# An antibody Fv against the chaperone NapD

Target, NapD: MSAQVIQAEQVQEPPLNILGLVVRCVPDQIGPVRQSICALRGAEIHAEDPAGKLVVTLEQLPGEPPIKAIDQIERISGVVSTSLVYHFCDA

Starting heavy (HC) and light (LC) variable domains, each numbered sequentially: VH: DVQLQESGPSLVKPSQTLSLTCSVTGDSIRRQLWSWIRKFPGNRLEYMGYVFDAGLRYYNPSLKSRISITRDTSKNQYYLDLNSVTTEDTATYYCANYRLSYWGQGTLVTVSA VL: DIVLTQSPATLSVTPGNSVSLSCRASQSVDDWLHWYQQKSHESPRLLIKFASTRMSGIPSRFSGSGSGTDFTLSINSVETEDFGMYFCQQTDDDPSTFGGGTKLEIK

A model of the two together, with the target as the first chain:
């Protein structure tokens, strides 16, 4: 019986690009804002407080403009401002 | 109130590097993306690119090998370097924020021998 | 690259009349389409973002409509300060691109 060569299947993933944002919204709107952020593909909320501050990461799809990703959040009703606080690129 | 102002030479010789500075007042450049746009004779606008930091930049593929956009947060300035210019690079150059809601006044750069 | 085609290239109008400027995209940009005004010797001014949202300080006679590939900037009762160039811009895909412009001039 010959020995079988087991080939590891190479999983190739696109480079990971993550934007870190501080999102400020009207405190009474934090629920709807949370729902809208969670509906965005690649968005994740890591912290929030009652004053309307949310810490959000956006995993950027290959080929999607970062400007568009930031604006998708800033245009949500109830959002007052967004601040880009970090960027991570898995080279 | 955010204000942007371009500065740099108005005349550059072919094959040289065009270097421009955008000075920003009224807000810190640290937490935003910042853009360069140019307008050719004949009213054609071209989006050139943006910068946030060394790992997050975008350059229009039409310029990719020639363009560099950098920033200096301590001076609250960001910069355009366009290498190996030709007369086709003659344009009015604008700096602007990422949404293009604040623009500098524009600076005409002529590339001529 | 997404091509934006603006028409007409030049639009002559008597002040007080209303006009519509067209911007057509080579593929859908959803509502990631913005309108700018540029008067002689001035920088571009953002009028309308996201197809229909008027920027603060822009007169109500300006309005935008459309989504997908066909967009319109409407100016109700044109005033003398409205003459100049108008550009559309898409930010749906990189590179961001601009239309060729419509010149609005006095008839």
């Amino acid at each position: 019986m010959s020995a079988q060569v087991i080939q590891a299947e190479q999983v190739q993933e696109p480079p990971l690009n993550i934007l870190g944002l501080v999102v400020r919204c009207v405190p009474d709107q934090i629920g709807p804002v949370r729902q809208s952020i969670c509906a965005l593909r690649g968005a994740e909320i890591h912290a929030e407080d009652p004053a309307g501050k949310l810490v959000v990461t956006l995993e950027q799809l290959p080929g999607e403009p970062p400007i568009k990703a930031i604006d998708q959040i800033e245009r949500i009703s109830g959002v007052v401002s967004t601040s880009l606080v970090y960027h991570f690129c898995d080279a | 109130d955010v204000q942007l102002q371009e500065s740099g030479p108005s005349l550059v010789k072919p094959s040289q590097t065009l270097s421009l500075t955008c000075s920003v007042t009224g807000d810190s450049i640290r937490r935003q993306l910042w853009s360069w746009i140019r307008k050719f004779p004949g009213n054609r606008l071209e989006y050139m690119g943006y910068v946030f930091d060394a790992g997050l930049r975008y350059y229009n593929p039409s310029l990719k090998s020639r363009i560099s956009i950098t920033r200096d947060t301590s001076k609250n300035q960001y910069y355009l370097d366009l290498n190996s210019v030709t007369t086709e690079d003659t344009a009015t150059y604008y700096c602007a924020n990422y949404r293009l809601s604040y623009w500098g006044q524009g600076t005409l750069v002529t590339v001529s021998a | 690259d997404i091509v934006l085609t603006q028409s007409p290239a030049t639009l002559s109008v008597t002040p007080g009349n209303s006009v519509s400027l067209s911007c057509r995209a080579s593929q859908s940009v959803d509502d990631w389409l913005h309108w700018y005004q540029q008067k002689s010797h001035e920088s571009p001014r953002l009028l309308i973002k996201f197809a229909s949202t008027r920027m603060s300080g822009i007169p109500s006679r300006f309005s935008g409509s459309g989504s997908g590939t066909d967009f319109t900037l409407s100016i109700n009762s044109v005033e003398t300060e409205d003459f100049g160039m108008y550009f559309c811009q898409q930010t749906d895909d990189d590179p961001s691109t601009f239309g060729g412009g419509t010149k609005l001039e006095i008839k």

All structures and effects on binding described here come from computation, not experiment.

## The loops around target Pro66 and His87

Step 1 pairs HC Arg31 to Trp with HC Leu56 to His. The arginine rests against target Ser83 and forms a backbone hydrogen bond with Leu84, while the leucine lies against target Pro66 and His87. The pair is predicted to be a strongly affinity-reducing change. No reliable binding pose emerges, so contacts cannot explain the result.

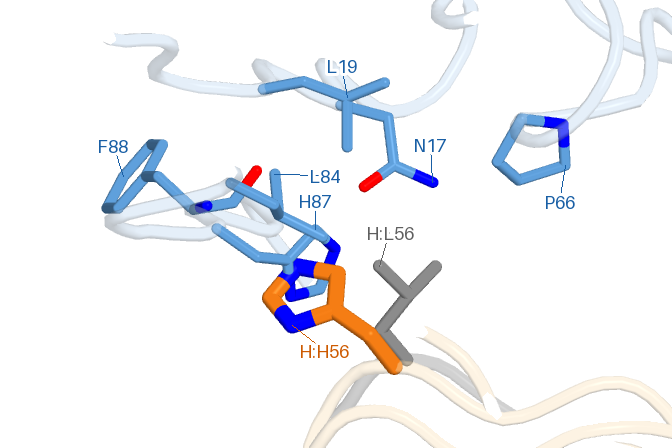
HC Leu56 to His, overlaid on the earlier pose near target Pro66, Leu84 and His87, with the old side chain gray, the new one orange and target residues blue. In every panel, a dashed line is a polar contact in that particular model; the text follows the consensus of the predictions, so the two can differ.

Step 2 tries HC Leu56 to Ile with LC Asp92 to Pro. Besides the leucine's contacts with target Pro66 and His87, this involves the aspartate's salt bridge to target Lys68. Checked in silico, it looks like a downgrade. Isoleucine keeps the leucine's partners, but proline makes no lasting contact, and HC Arg31 loses its backbone bond. Removing the charge opposite Lys68 is a plausible cost.

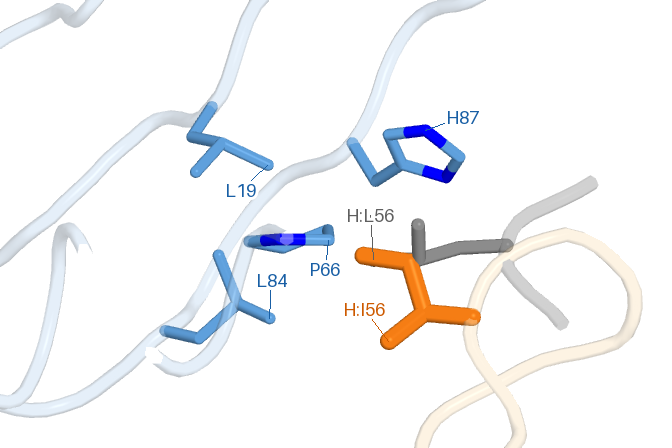
HC Leu56 to Ile beside target Leu19, Pro66, Leu84 and His87.

Step 3 combines HC Gly55 to Ser with LC Phe50 to Leu. The glycine only grazes target His87, and the phenylalanine lies over Asp71 and Arg75 of the target helix. What this does to predicted binding is reduce it sharply. The model finds no dependable pose, leaving the responsible substitution unclear.

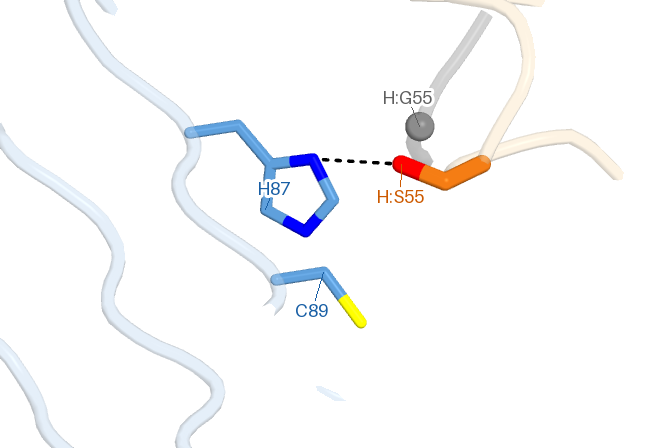
HC Gly55 to Ser near target His87 and Cys89.

Step 4 revisits those positions and their target partners with HC Gly55 to Asn and LC Phe50 to Tyr. Predicted binding improves, and the variant becomes the current lead. The asparagine still only brushes target His87. The tyrosine keeps the ring contacts and adds a hydrogen bond to target Asp71, while LC Trp32 reaches target Arg75. A hydroxyl donating to a carboxylate is the likeliest benefit, though it is not tested alone.

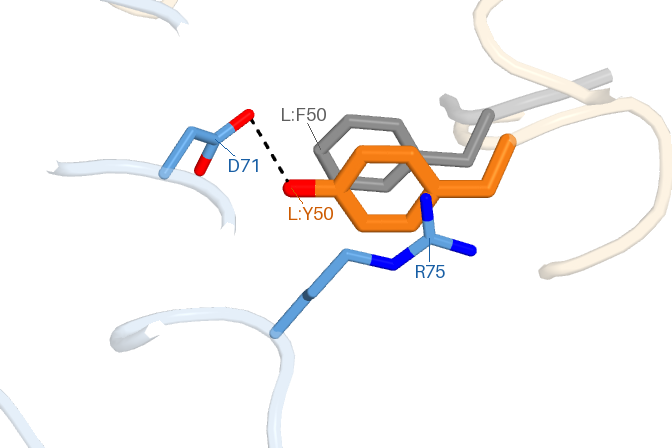
LC Phe50 to Tyr against target Asp71 and Arg75.

## CDR-H1 and the target strand

Step 5 evaluates HC Arg31 to Asn with LC Asp93 to Asn. The arginine holds its backbone bond to target Leu84, and the aspartate skims target Gly63 and Pro65. The result is a much tighter predicted binder than the current lead, which it replaces. HC Asn31 keeps the backbone bond, contacts target Ser83 and adds a side-chain hydrogen bond to the Leu84 backbone. A short amide seems well suited to this exposed strand edge. LC Asn93 stays peripheral, but its share of the gain is unknown. Elsewhere, HC Leu33 reaches target Ile67 and Ile70, and LC Lys49 forms a salt bridge with target Asp71.

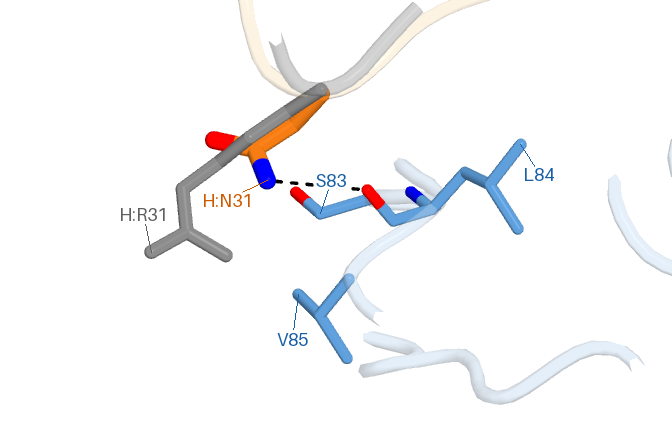
HC Arg31 to Asn beside target Ser83, Leu84 and Val85.

Step 6 makes HC Leu33 to Arg and HC Leu56 to Phe. The first leucine touches target Ile67, Ile70 and Leu84, the second Pro66 and His87. For the modelled complex, this is a heavily affinity-reducing change. The pose shifts, with arginine bridging to target Asp71 and phenylalanine moving onto target Leu19, Ile67, Ile70 and Leu84. HC Tyr50 and HC Tyr98 both lose target Ile67. Added charge and bulk probably disrupt the fit on this hydrophobic patch.

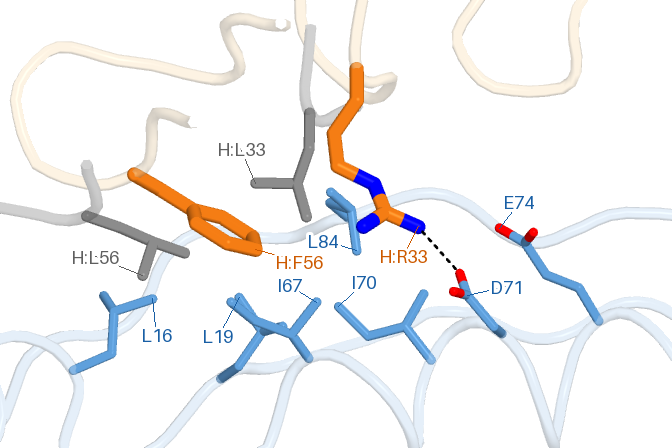
HC Leu33 to Arg and HC Leu56 to Phe among target Leu19, Ile67, Ile70, Asp71 and Leu84.

Step 7 takes HC Gln32 to Ser and HC Asn55 to Ser. In the current lead, the glutamine hydrogen-bonds to the backbone of target Thr82, and the asparagine's backbone bonds to target His87. The computed result looks like an upgrade, and both serines carry forward. HC Ser32 makes only faint contact with target Leu84, but HC Ser55 keeps the backbone bond and adds a side-chain bond to His87. HC Arg99 gains a salt bridge to target Glu74, while HC Leu33 loses target Ile67 and Ile70. The small hydroxyl may suit the histidine, which suggests that the leucine was the larger problem in step 3.

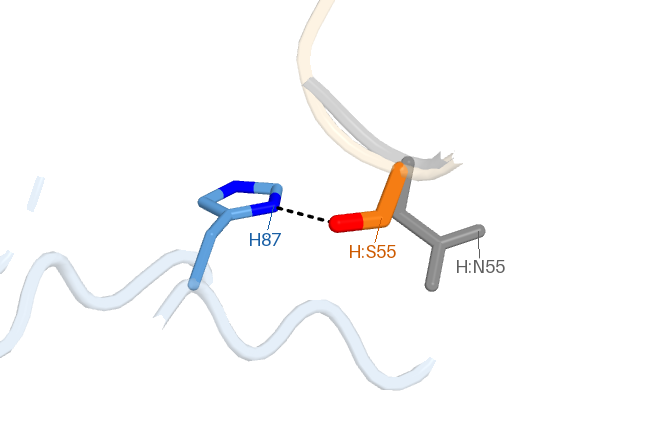
HC Asn55 to Ser next to target His87.

## CDR-H3 and the target helix

Step 8 tests HC Tyr98 to Phe with LC Asp92 to Glu. The tyrosine sits against target Ile67 and Ile70, and the aspartate pairs with target Lys68. The predicted effect, relative to the current lead, is to reduce binding. Both replacements preserve those interactions, and only HC Arg99's close contact with target Glu74 is lost. The contacts do little to explain why such conservative substitutions fall short.

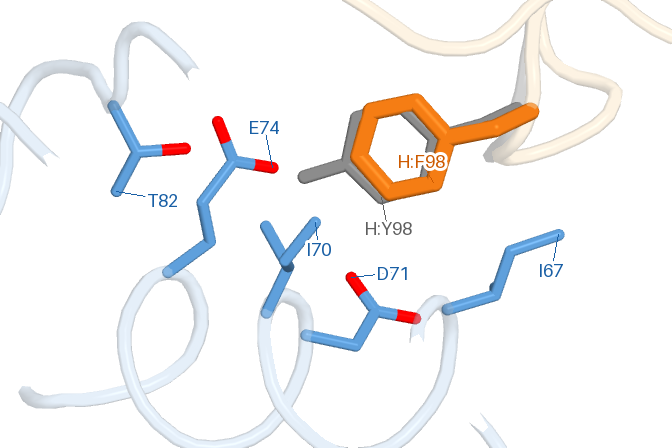
HC Tyr98 to Phe near target Ile67, Ile70 and Glu74.

Step 9 repeats HC Tyr98 to Phe, now with LC Tyr50 to Asn. The HC ring touches target Ile67 and Ile70, while the LC ring covers target Asp71 and Arg75 and hydrogen-bonds to the former. Computed binding worsens greatly. Phenylalanine again keeps its contacts, but asparagine hardly reaches the helix, and the bridge from LC Lys49 to target Asp71 disappears. The larger drop than in step 8 suggests that the LC tyrosine matters.

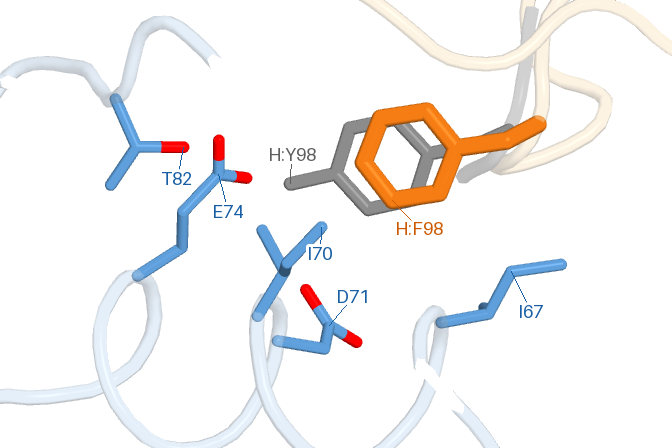
HC Tyr98 to Phe with target Ile67, Ile70, Asp71 and Glu74.

## Where the strand and helix are gripped

Step 10 evaluates HC Phe52 to Val with LC Tyr50 to Ile. The phenylalanine spans target Leu84, Tyr86 and His87, and the tyrosine holds target Asp71 and Arg75. The variant is predicted to be a far looser binder than the current lead. Valine just grazes Leu84, isoleucine retains only Arg75, and HC Asn31 loses its side-chain bond to the strand. New contacts between HC Asp53 and target His87 do not compensate. Short, branched side chains probably cannot cover the surfaces these rings did.

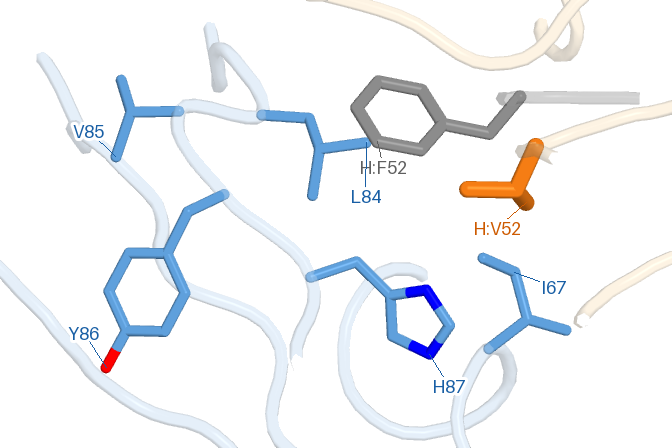
HC Phe52 to Val near target Leu84, Tyr86 and His87.

Step 11 introduces HC Leu33 to Trp and HC Phe52 to Trp. Both original residues touch target Leu84, and the phenylalanine also meets Tyr86 and His87. The prediction is a large loss of affinity. HC Trp33 spreads across target Pro66, Ile67, Ile70 and Leu84, but HC Trp52 keeps only Leu84, and HC Asn31 loses its hydrogen bonds to the strand. The indoles may hold the loop too far away for that close pairing.

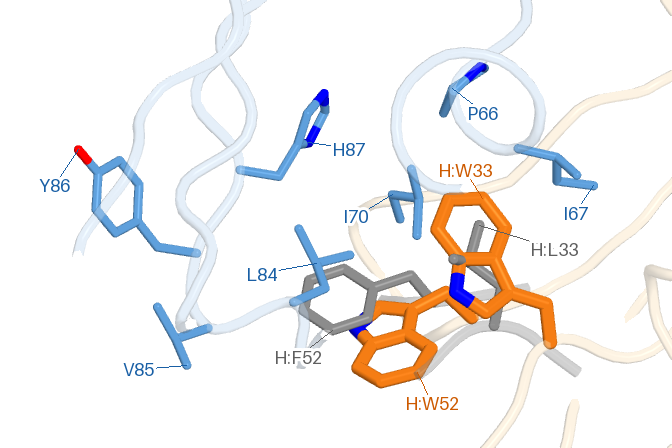
HC Leu33 to Trp and HC Phe52 to Trp around target Pro66, Ile67, Ile70, Leu84 and His87.

Step 12 joins HC Leu33 to Ile with HC Arg99 to Tyr. The leucine touches target Leu84, and the arginine makes salt bridges to target Asp71 and Glu74. In silico it looks like a wash, so the current lead stays. Isoleucine adds target Ile67, and tyrosine lies against both acids without ion pairing. Either both substitutions are tolerated, or extra surface contact offsets the lost charge.

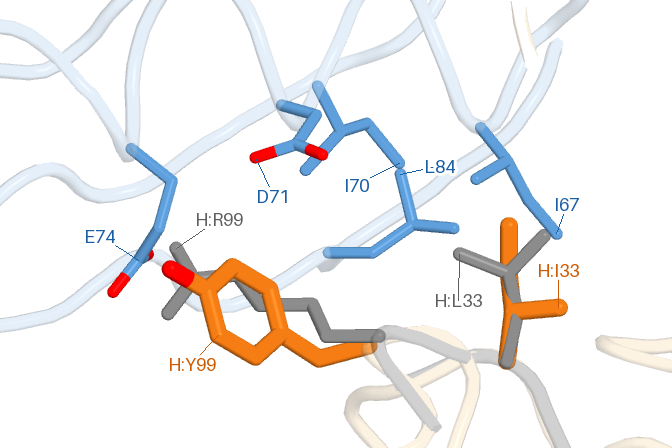
HC Leu33 to Ile and HC Arg99 to Tyr near target Ile67, Asp71, Glu74 and Leu84.

Step 13 moves a hydroxyl between chains, with HC Phe52 to Tyr and LC Tyr50 to Phe. The HC ring contacts target Leu84, Tyr86 and His87, and the LC hydroxyl bonds to target Asp71. The exchange reduces predicted binding. HC Tyr52 bonds to the Leu84 backbone while HC Asn31 loses its side-chain bond there, hinting at competition. LC Phe50 keeps the ring contacts but cannot bond to Asp71, and the LC Lys49 bridge goes too. Either site could account for the decline.

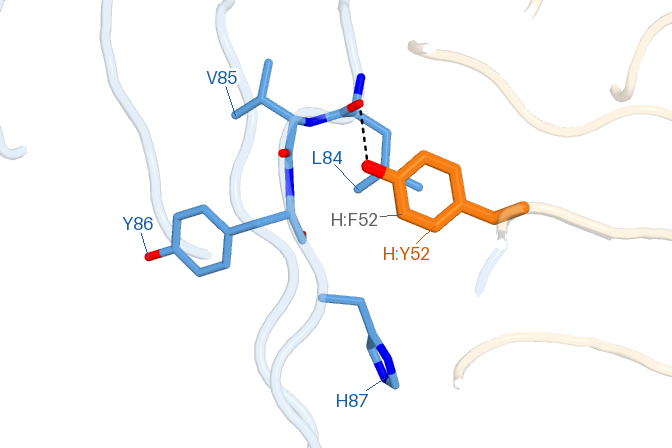
HC Phe52 to Tyr along target Leu84, Val85, Tyr86 and His87.

## The rim of the interface

Step 14 combines HC Asn31 to Lys with LC Asp94 to Trp. The asparagine bonds to target Leu84 through both backbone and side chain, and the aspartate rests on target Pro65. Modelled binding worsens sharply. Lysine retains the backbone bond but not the side-chain one, much like the starting arginine. Tryptophan adds target Ile67, while HC Tyr50, HC Phe52 and HC Tyr98 each lose a contact. The missing amide and a large ring disturbing the fit are both plausible causes.

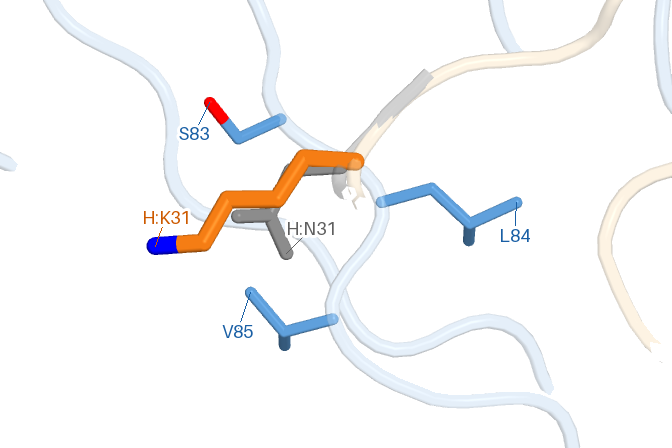
HC Asn31 to Lys beside target Ser83, Leu84 and Val85.

Step 15 evaluates HC Ser55 to Glu with LC Tyr50 to Phe, whose original hydroxyls bond to target His87 and Asp71 respectively. The resulting binder is expected to be far looser than the current lead. Glutamate scarcely meets His87, phenylalanine keeps only target Arg75, and the LC Lys49 bridge breaks again. Losing hydrogen bonds on both sides of the interface probably explains the size of the drop.

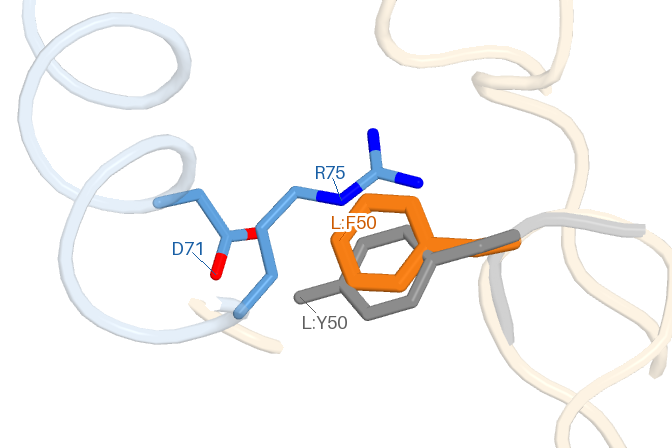
LC Tyr50 to Phe near target Asp71 and Arg75, with the old binder overlaid on the new pose.

Step 16 makes LC Tyr50 to Gln and LC Asp94 to Leu. The tyrosine engages target Asp71 and Arg75, and the aspartate touches target Pro65. This is computed to be a strongly affinity-reducing change. In a shifted pose, leucine lies along target Gly63, Glu64 and Pro65 and forms a backbone bond with Gly63. Glutamine only brushes the helix, and the LC Lys49 bridge is lost. New loop contacts apparently cannot replace the hold on the helix.

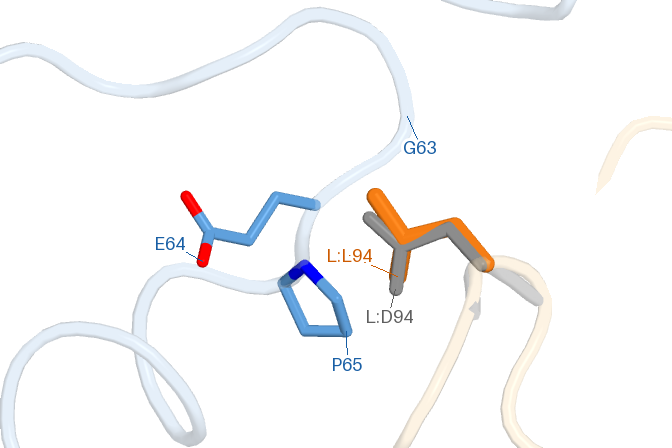
LC Asp94 to Leu along target Gly63, Glu64 and Pro65, with the old binder overlaid on the new pose.

Step 17 pairs HC Ser55 to Glu with LC Trp32 to Asn. The serine bonds to target His87, and the tryptophan covers target Lys68, Asp71, Gln72 and Arg75. Checked computationally, it looks like a major downgrade. Glutamate touches target Cys89 instead, asparagine offers only a hydrogen bond to Arg75, and HC Asn31 loses its grip on the strand. A small amide is probably a poor stand-in for the broad indole, although the glutamate may share the blame.

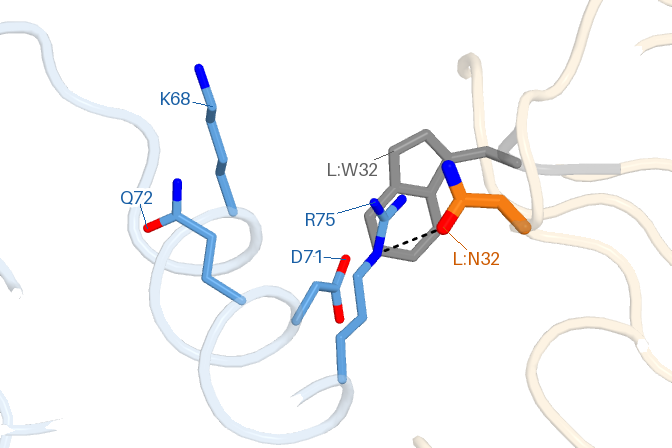
LC Trp32 to Asn facing target Lys68, Asp71, Gln72 and Arg75.

Step 18 tries HC Ser55 to Leu with HC Leu56 to Thr. Both original residues engage target His87, and the leucine also touches target Pro66. What this does to predicted binding is lower it. HC Leu55 finds no stable partner, while HC Thr56 hydrogen-bonds to His87 but gives up Pro66. HC Tyr50 also loses target Pro66, and HC Phe52 loses His87. Moving the hydroxyl along the loop seems to save a bond at the expense of the surrounding fit.

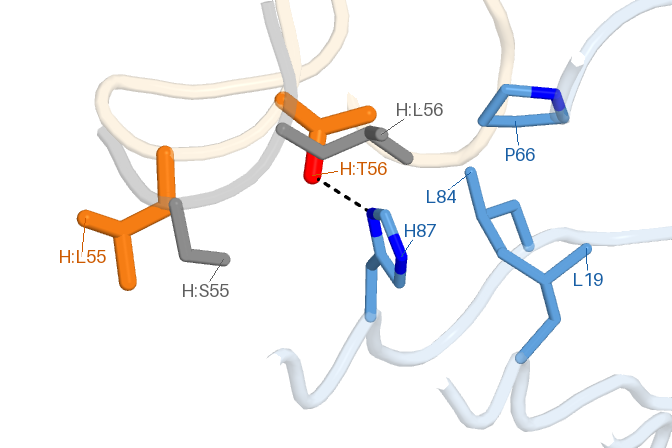
HC Ser55 to Leu and HC Leu56 to Thr near target Pro66, Leu84 and His87.

## The complex as a whole

The best design is the lead from step 7, carrying HC Arg31 to Asn, HC Gln32 to Ser, HC Gly55 to Ser, LC Phe50 to Tyr and LC Asp93 to Asn. It is predicted to bind far better than the start, with a confidently modelled interface.

Final sequences: VH: DVQLQESGPSLVKPSQTLSLTCSVTGDSIRNSLWSWIRKFPGNRLEYMGYVFDASLRYYNPSLKSRISITRDTSKNQYYLDLNSVTTEDTATYYCANYRLSYWGQGTLVTVSA VL: DIVLTQSPATLSVTPGNSVSLSCRASQSVDDWLHWYQQKSHESPRLLIKYASTRMSGIPSRFSGSGSGTDFTLSINSVETEDFGMYFCQQTDNDPSTFGGGTKLEIK

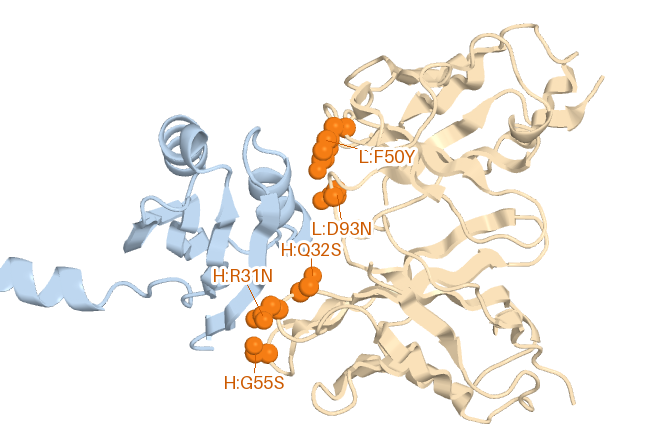
The whole final complex, with the target pale blue, the binder pale orange and side chains that differ from the start as orange spheres.

## What NapD wants from a binder

Since substitutions were tested in pairs, preferences at single positions remain inferences. Along the target strand from Ser83 to His87, the predictions favor short polar side chains: HC Asn31 for the Leu84 backbone and HC Ser55 for His87. On the neighboring hydrophobic surface around target Pro66, Ile67, Ile70 and Leu84, they favor leucine or isoleucine at HC position 33, along with HC Phe52, HC Leu56, HC Tyr50 and HC Tyr98.

On the target helix, they favor broad rings backed by complementary charges. LC Trp32 covers the helix face, and LC Tyr50 supplies both a ring and a hydrogen bond to target Asp71. LC Asp92 and LC Asp31 meet target Lys68 and Arg75, while LC Lys49 and HC Arg99 meet the target's acids, though the arginine may be replaceable by tyrosine.

The predictions disfavor shrinking the rings at LC 32, LC 50 or HC 52, adding bulk or charge at HC 33, and placing long side chains at HC 31 or HC 55. Extra contacts appear not to pay when they cost the hydrogen bonds to the strand or the hold on target Asp71.